The target was a TIGR03085 family protein from Nocardioidaceae, possibly a single domain of it. Its binding site combined several helices with neighboring loops and the end of the chain, mixing charged side chains with hydrophobic patches.

Target sequence: MQPMSRSERSALCNSALEAGQDAPTLCEGWSVKDLVVHLVVRERHPLGATGIVAPPLSFLTTRTSRALARQDFTALVERVRSGPPVWSPMALPPVERAANTLEFFVHHEDVRRAAPSWEPRELTTTEQGALWRSLAVAGRGAVRSSGVPVQLRWPGAPEGTGATTLRSGADPVVVSGEPSEVAMLLLGRDQHRGVTVEGPPDGVRRLRGSDLGL

Starting binder, a nanobody (VHH) of 123 residues: EVQLVESGGGLVQPGGSLRLSCAASGFIFDFFGMSWVRQAPGKGLEWVATISGLSGYTDYVDSVKGRFTISRDNAKKSLYLQMNSLRAEDTAVYYCAARGASIFGLGGRKYYRGQGTLVTVSS

The predicted pose of the binder on its target:
């Protein structure tokens, strides 16, 4: 059984080649090549990944990224397609696996939804379920900066699985929609469809105004 | 803290040239797309040009294509706008803007804008 992150990886690589290295993405300031470089850094250069948690180390991520940006685009895309080294993703903790699933789905949509006209993809219930489970695990981090209680709802979910709490508290903000679209909202992208955000006005305002995402 | 400081504005005759600069600090410059936006007297903000963080992809509003060139120097954390063949319609306050995401690109949008530098194109 192939995890969704693997199928999305291949589809992202295909979409990146089709769009071309200079095409925009929803990651403001990143062309498609910039996005591909960051995926390579994420998976193959552990020092490059350390720049998030330690500002003095961010220059290592910057230097690694600049070096990779000088390489051939098609070669970089194929490095992403090949995946991480032979080392198994079985060693990944559940939270890191969930973030990896969201990463490839959302970055694939970052390429797709940057086009002037776009529509949500038709995903199977199995694929939406994989994203739902990823949101239930990694989504807590995505809303942490908001400071408000948050619940997610998936109206089309199989019985007993369509609600989850990301941050406990009274009078939560409730984010409802297909997991794919809720993921786009929670990771800070405006390009989503069919998602409702309901709750106390102050809570909704704080959630929408916060630095959503991982 | 984030700072964007524009310079290079001034008074210039039609057909003339100016080079705007923007010095940036307080964020990882390479990971931010940089833009110039302008505001003519009594008008709203108009996007002028954008340059991506690493690959150097550029895009321009139609009215300045062929006349303006955006560039950046990531080592100096600086953004530039070379403005040639200036017209009276280019008169505006020009702002340096930065827009970007977290290092993995999964974070929310961040947007910063400087104080602006005035460009006046007049006989």
């Amino acid at each position: 059984m192939q995890p969704m992150s693997r199928s999305e990886r291949s589809a992202l690589c295909n979409s990146a080649l089709e769009a071309g290295q200079d095409a925009p993405t929803l990651c403001e300031g990143w062309s498609v090549k910039d996005l591909v470089v960051h995926l390579v850094v994420r998976e193959r250069h552990p020092l490059g990944a350390t720049g998030i948690v330690a500002p003095p180390l961010s220059f290592l991520t910057t230097r690694t990224s600049r070096a990779l940006a000088r390489q051939d685009f098609t070669a970089l895309v194929e490095r992403v397609r090949s995946g991480p080294p032979v080392w198994s993703p079985m060693a990944l903790p559940p939270v890191e696996r969930a973030a990896n699933t969201l990463e490839f789905f959302v970055h694939h949509e970052d390429v797709r939804r940057a086009a002037p006209s776009w529509e949500p993809r038709e995903l199977t219930t199995t694929e939406q379920g994989a994203l739902w489970r990823s949101l239930a695990v990694a989504g807590r981090g995505a809303v942490r900066s908001s400071g408000v209680p948050v619940q997610l709802r998936w109206p089309g979910a199989p019985e007993g699985t369509g609600a989850t709490t990301l941050r406990s508290g009274a009078d939560p903000v409730v984010v409802s929609g297909e997991p794919s679209e809720v993921a786009m909202l929670l990771l800070g992208r405006d390009q989503h469809r069919g998602v409702t955000v309901e709750g106390p006005p102050d809570g909704v305002r704080r959630l929408r105004g916060s630095d959503l995402g991982l | 803290e984030v700072q964007l400081v524009e310079s290079g504005g001034g008074l210039v005759q039609p057909g003339g040239s100016l080079r705007l600069s923007c010095a940036a600090s307080g964020f990882i410059f390479d990971f931010f797309g940089m833009s110039w936006v302008r505001q003519a007297p009594g008008k709203g903000l108009e996007w002028v040009a954008t340059i991506s963080g690493l690959s150097g992809y550029t895009d321009y509003v139609d009215s300045v294509k062929g006349r303006f060139t955006i560039s950046r120097d990531n080592a100096k954390k600086s953004l530039y706008l070379q403005m040639n063949s200036l017209r009276a319609e280019d008169t505006a306050v020009y702002y340096c803007a930065a827009r970007g995401a977290s290092i993995f690109g999964l974070g929310g949008r961040k947007y910063y804008r400087g104080q602006g530098t005035l460009v006046t194109v007049s006989s």

Numbering is sequential along each chain and follows no antibody scheme. At the start, the binder's CDR1 and CDR2 loops met the target loop around G29 and the helices bearing D34 and R66. CDR3 reached target H38, H107, R189 and the tail from D211 to L214. All structures and binding outcomes here were predicted by computation, and none came from an assay.

## Design 1: I103P

In the starting binder, which served as the first lead, CDR3 residue I103 lay against target I52 and T61, and its backbone hydrogen-bonded to target H38. With proline there, predicted affinity probably stayed level, and the replacement was not kept. Proline retained only the contact with I52, suggesting that the other interactions were dispensable or that a stiffer loop offset their loss.

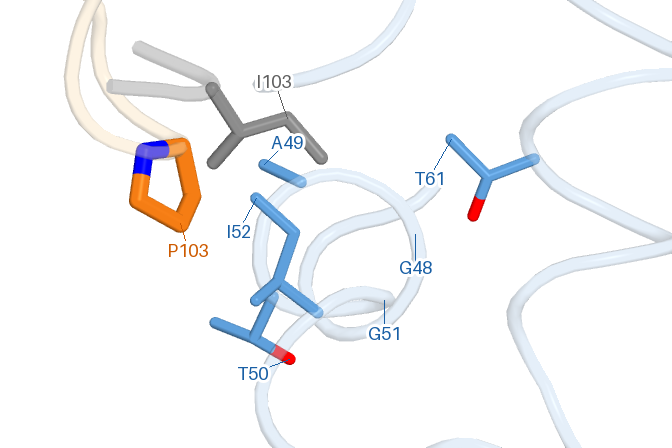
I103P is shown with the old side chain in gray, the new one in orange, and target residues including G51, I52 and T61 in blue. Dashes in these pictures mark polar contacts in a single prediction; some don't hold up in repeat predictions, and the text doesn't count them.

## Design 2: L54E

Binder L54, in CDR2, rested on target S65 and made a backbone hydrogen bond to target D34. According to the structural model, L54E decreased binding, so leucine stayed. No reliable pose emerged to show new contacts. Glutamate may have sacrificed nonpolar packing while bringing a negative charge too near D34.

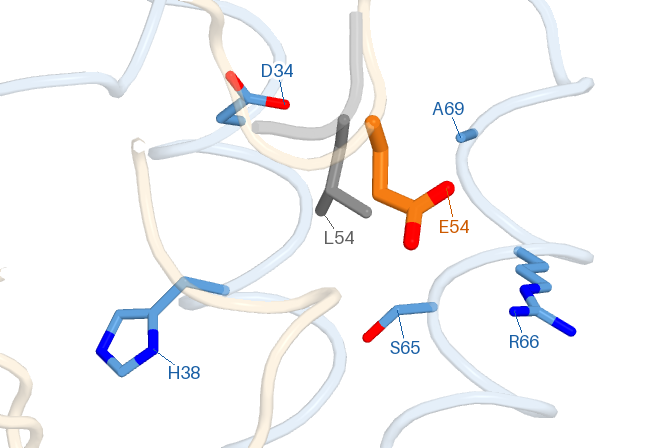
L54E is shown with target D34, H38, S65, R66 and A69.

## Design 3: G100N

G100, in the binder's CDR3, only grazed target E28. The G100N variant was predicted to perform worse than the current lead and was set aside. It could not be placed on the target with confidence. Glycine allows tight turns and takes little room, and either property may have mattered here.

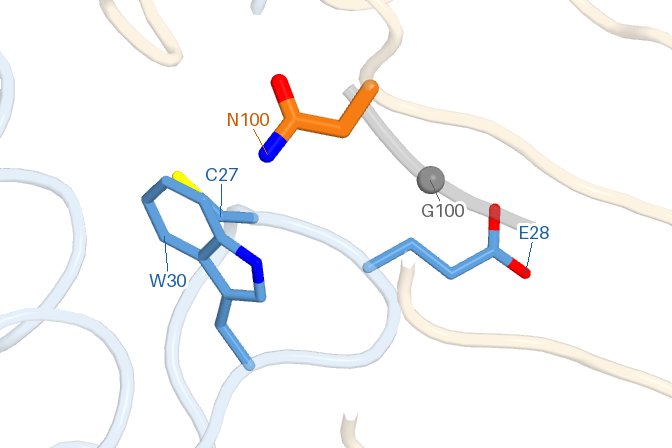
G100N is shown beside target C27, E28 and W30.

## Design 4: F104L

The ring of binder F104, in CDR3, lay against target R42 and A49. When F104L was evaluated for its effect on binding, the computed verdict was neutral, and phenylalanine remained. Leucine touched target I52 instead and formed a backbone hydrogen bond to target H38. A different hydrophobic side chain could apparently find comparable contacts nearby.

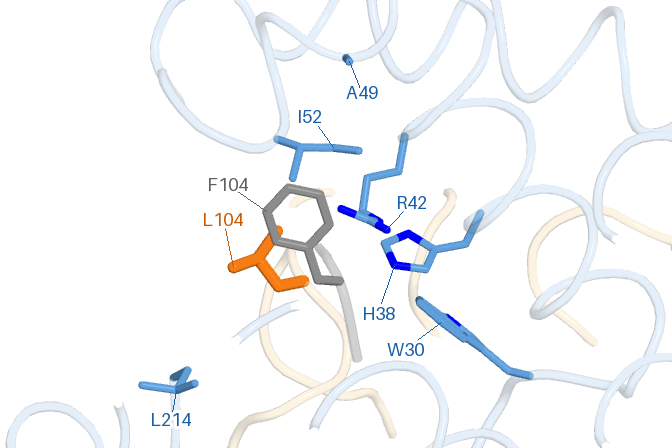
F104L is shown among target residues including H38, R42, A49 and I52.

## Design 5: G33S

Binder G33, in CDR1, made only faint contact with target E28 and G29. The predicted effect of G33S was unfavorable for binding, and it was dropped. The model gave no dependable arrangement of the complex, so the cause was uncertain. Even serine may have crowded the target loop or the binder's own neighboring loops.

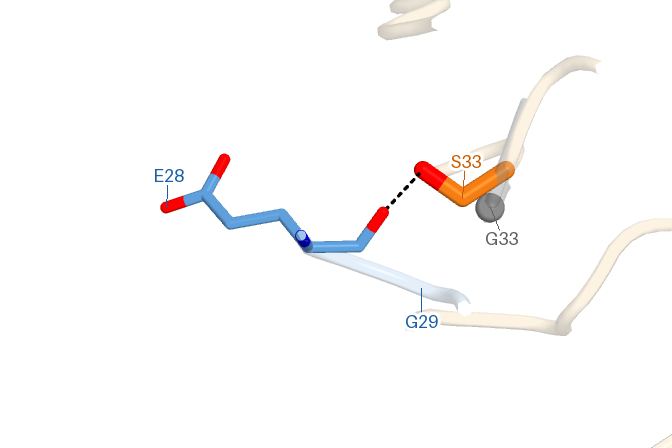
G33S is shown next to target E28 and G29.

## Design 6: G53A

In CDR2, binder G53 shared a backbone-to-backbone hydrogen bond with target G29. Grafting G53A onto the current lead greatly improved its modelled grip, and this design became the lead.

Alanine kept the same bond. Elsewhere, binder L54 gained packing against target R66 and binder F104 against target G51, while binder I103 lost its contact with target I52. Alanine restricts the backbone more than glycine does, so it may have steadied CDR2 in a shape suited to binding. The local contacts alone did not explain so large a gain.

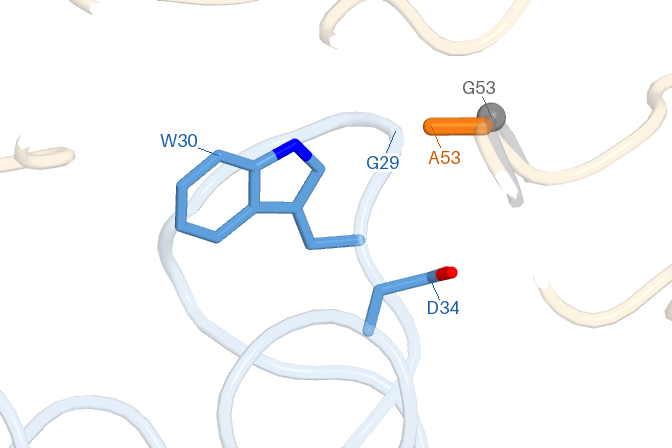
G53A is shown with target G29, W30 and D34.

## Design 7: G33L, L54I and F104R

This design carried a replacement in each binder CDR. G33 had brushed target G29, while L54 had bonded through its backbone to target D34 and leaned on S65 and R66. F104 had nestled among target H38, R42, G48 and G51, with backbone hydrogen bonds to H38 and H107.

The variant's predicted affinity sank far below that of the current lead, and it was discarded. No trustworthy pose was found. Bulk at position 33, branching near the backbone at 54 and a positive charge facing target R42 were all plausible causes, but their effects could not be separated.

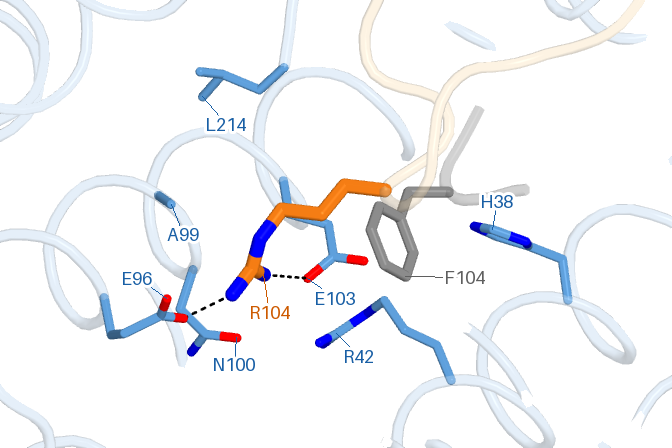
F104R is shown with target residues including H38, R42, E103 and L214.

## Design 8: S52T

Binder S52, in CDR2, was just within reach of target G29 and D34. In the structural model, S52T increased binding, and it joined G53A in the current lead. Threonine settled against G29. Its added methyl group probably filled a little space beside that glycine, whose lack of a side chain permits close approach, without giving up the hydroxyl.

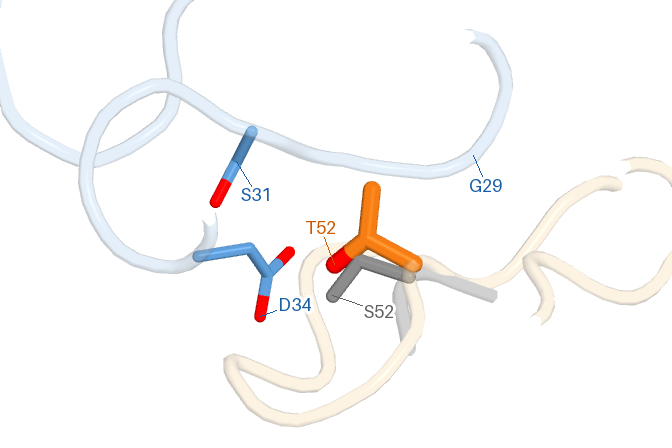
S52T is shown beside target G29, S31 and D34.

## Design 9: I103L

In the current lead, CDR3 residue I103 sat against target I52 and V53. The I103L variant performed on par with that lead in the predictions and was not adopted. Leucine touched target I52 and made a backbone hydrogen bond to target H38, while binder I28 also reached I52. This hydrophobic patch seemed indifferent to where the side chain branched.

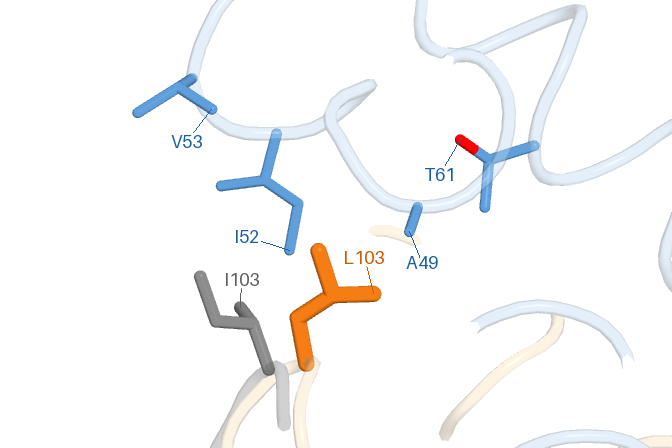
I103L is shown with target A49, I52, V53 and T61.

## Design 10: A53V

Binder A53 held the backbone hydrogen bond between CDR2 and target G29. A53V was assessed, and the prediction was strongly unfavorable, so alanine stayed. The variant had no well-defined position on the target. Valine's branched side chain was probably too bulky for a place where the two backbones came so close.

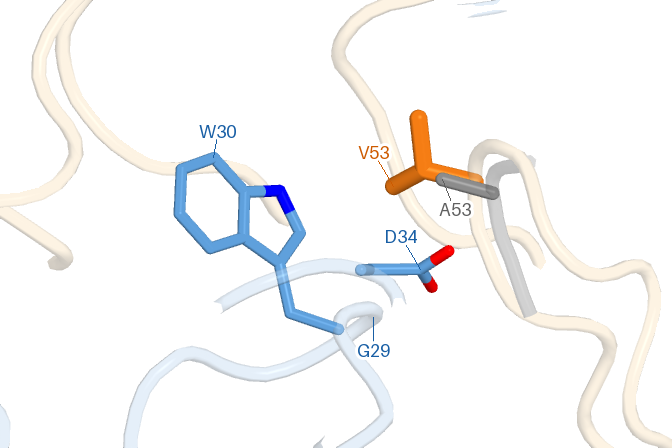
A53V is shown with target G29, W30 and D34.

## Design 11: Y57V

Farther along CDR2, binder Y57 leaned on target D22. The computed effect of Y57V was favorable for binding, and it was carried forward with S52T and G53A. Valine still met D22, while binder S55 lost its packing against target K33. A compact side chain may have fitted this edge of the site more easily, although no new contact accounted for the gain.

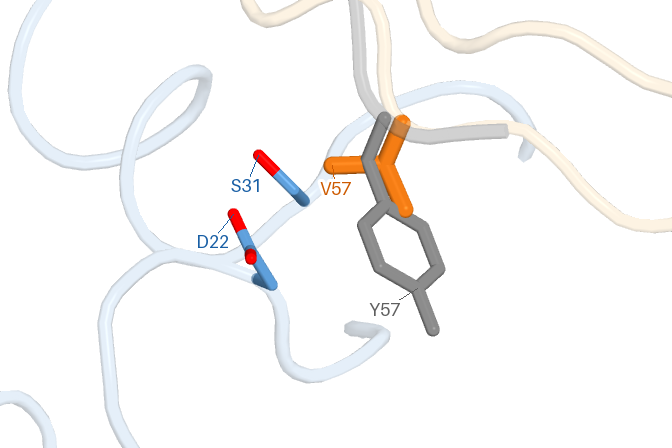
Y57V is shown near target D22 and S31.

## Design 12: G108A

Binder G108, in CDR3, was hydrogen-bonded backbone to backbone with target L212. Adding G108A to the current lead left its predicted grip unchanged, and the lead stood. Alanine preserved the bond and added contact with target D211. There appeared to be room for a methyl group, but little to gain from it alone.

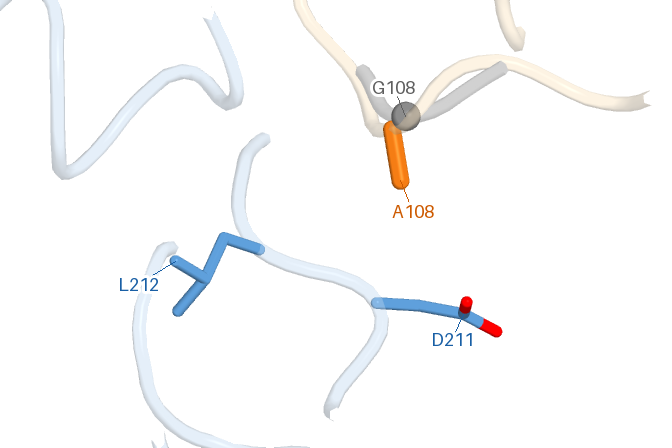
G108A is shown beside target D211 and L212.

## Design 13: R99H

At the base of CDR3, binder R99 lay against target E28, though the salt bridge they had formed in the starting design was no longer evident. The R99H variant's expected affinity probably matched that of the current lead, which was retained. Histidine kept the packing and hydrogen-bonded to E28, suggesting that a shorter polar residue could serve as well as arginine.

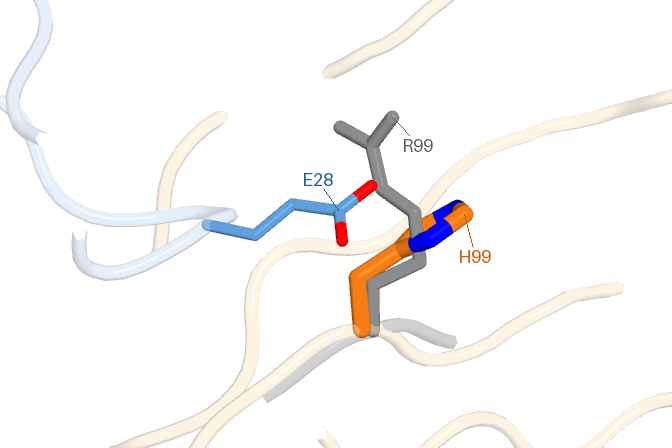
R99H is shown with target E28.

## Design 14: I103L

I103L was tried again, now on the lead containing Y57V, where binder I103 only skimmed target W30, H38, G51 and T61. The model indicated that binding was unaffected, and isoleucine stayed. Leucine reached target I52, and binder F31 gained contact with target S65. As before, contacts around this CDR3 position seemed able to shift with little consequence.

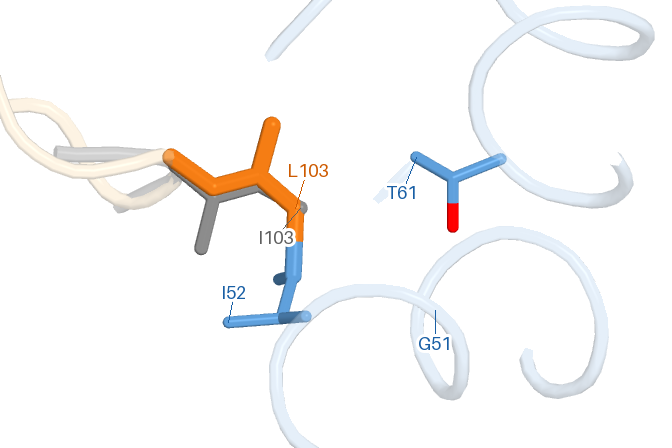
I103L is shown near target G51, I52 and T61.

## Design 15: R99H, A101F and G108A

These replacements all lay in the binder's CDR3. R99 had rested on target E28, A101 had no consistent partner, and G108 had shared a backbone hydrogen bond with target L212. The combined variant was predicted to perform better than the current lead and took its place, with all three replacements kept.

F101 packed against target C27 and R189, and A108 against target D211, though the L212 bond was no longer seen. H99 only brushed target E28 and G29. Binder F104 gained packing with target H38 and V41, while binder L106 lost its packing with target L214.

The new ring offered a plausible explanation, since it could cover cysteine and the nonpolar stem of arginine, and the other two replacements had each been neutral alone. However, A101F was never tried by itself, so the gain could be assigned only to the combination.

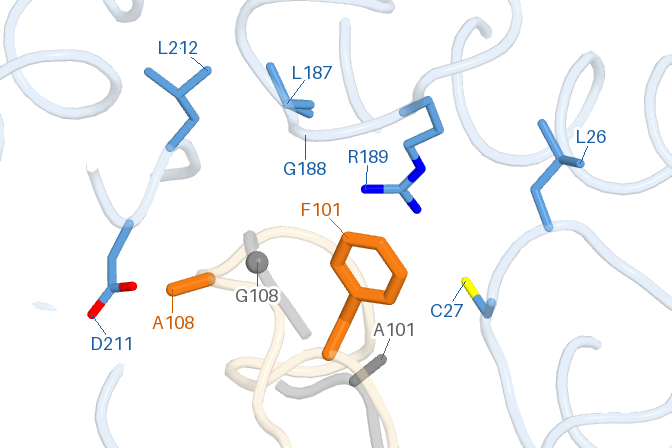
A101F and G108A are shown with target residues including C27, R189, D211 and L212.

## Design 16: A53V

A53V was revisited alongside the revised CDR3, with binder A53 still bonded to the backbone of target G29. The computed call on binding was unfavorable, and alanine was retained. This time a pose was available, in which valine kept the bond and pressed against target W30 and D34. Elsewhere, binder F104 lost contact with target V53, and binder R109 lost its salt bridge to target D190. The extra bulk may have shifted the binder enough to disturb CDR3, consistent with the crowding inferred earlier.

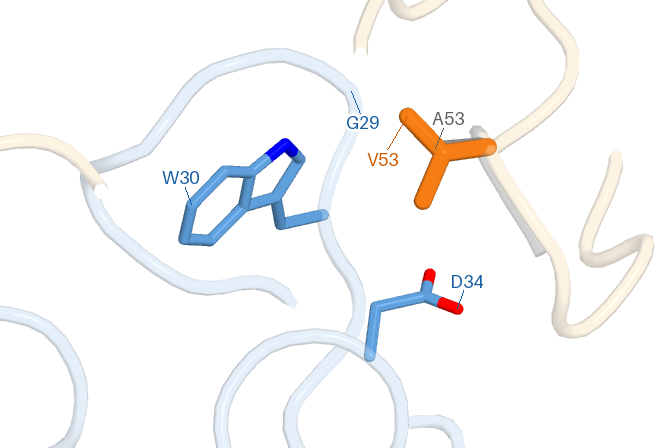
A53V is shown beside target G29, W30 and D34.

## The final design

Design 15 was the best overall, carrying S52T, G53A, Y57V, R99H, A101F and G108A. It was predicted to bind far better than the starting nanobody, and its interface was modelled with confidence.

Final sequence: EVQLVESGGGLVQPGGSLRLSCAASGFIFDFFGMSWVRQAPGKGLEWVATITALSGVTDYVDSVKGRFTISRDNAKKSLYLQMNSLRAEDTAVYYCAAHGFSIFGLGARKYYRGQGTLVTVSS

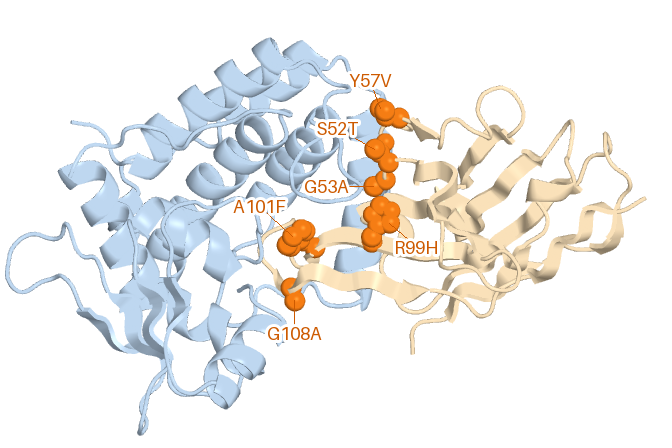
The whole final complex is shown with the target in pale blue, the binder in pale orange, and side chains that differ from the start as orange spheres.

## What the predictions favored

In CDR2, the predictions favored a close fit to the target's G29 loop, with threonine at binder position 52 and alanine at 53, where both glycine and valine did worse. Valine was preferred to tyrosine at 57. Binder L54 and S55 held target D34 through hydrogen bonds, while in CDR1, D30 paired with target R66 and F31 rested on target H38.

In CDR3, the favored design placed hydrophobic side chains at 101, against target C27 and R189, at 104, against target H38, V41 and R42, and at 106, against target L47, E103 and H107. Binder R109 and K110 supplied positive charges for target D190 and D211, although they, like L106, were never varied. Binder positions 99, 103, 104 and 108 tolerated the single replacements tried, with no predicted benefit.

The predictions argued against serine at binder position 33, asparagine at 100, glutamate at 54, valine at 53, and the combination of G33L, L54I and F104R. Overall, they favored small residues where the binder approached target E28 and G29 most closely, with larger hydrophobic groups where CDR3 had room to pack.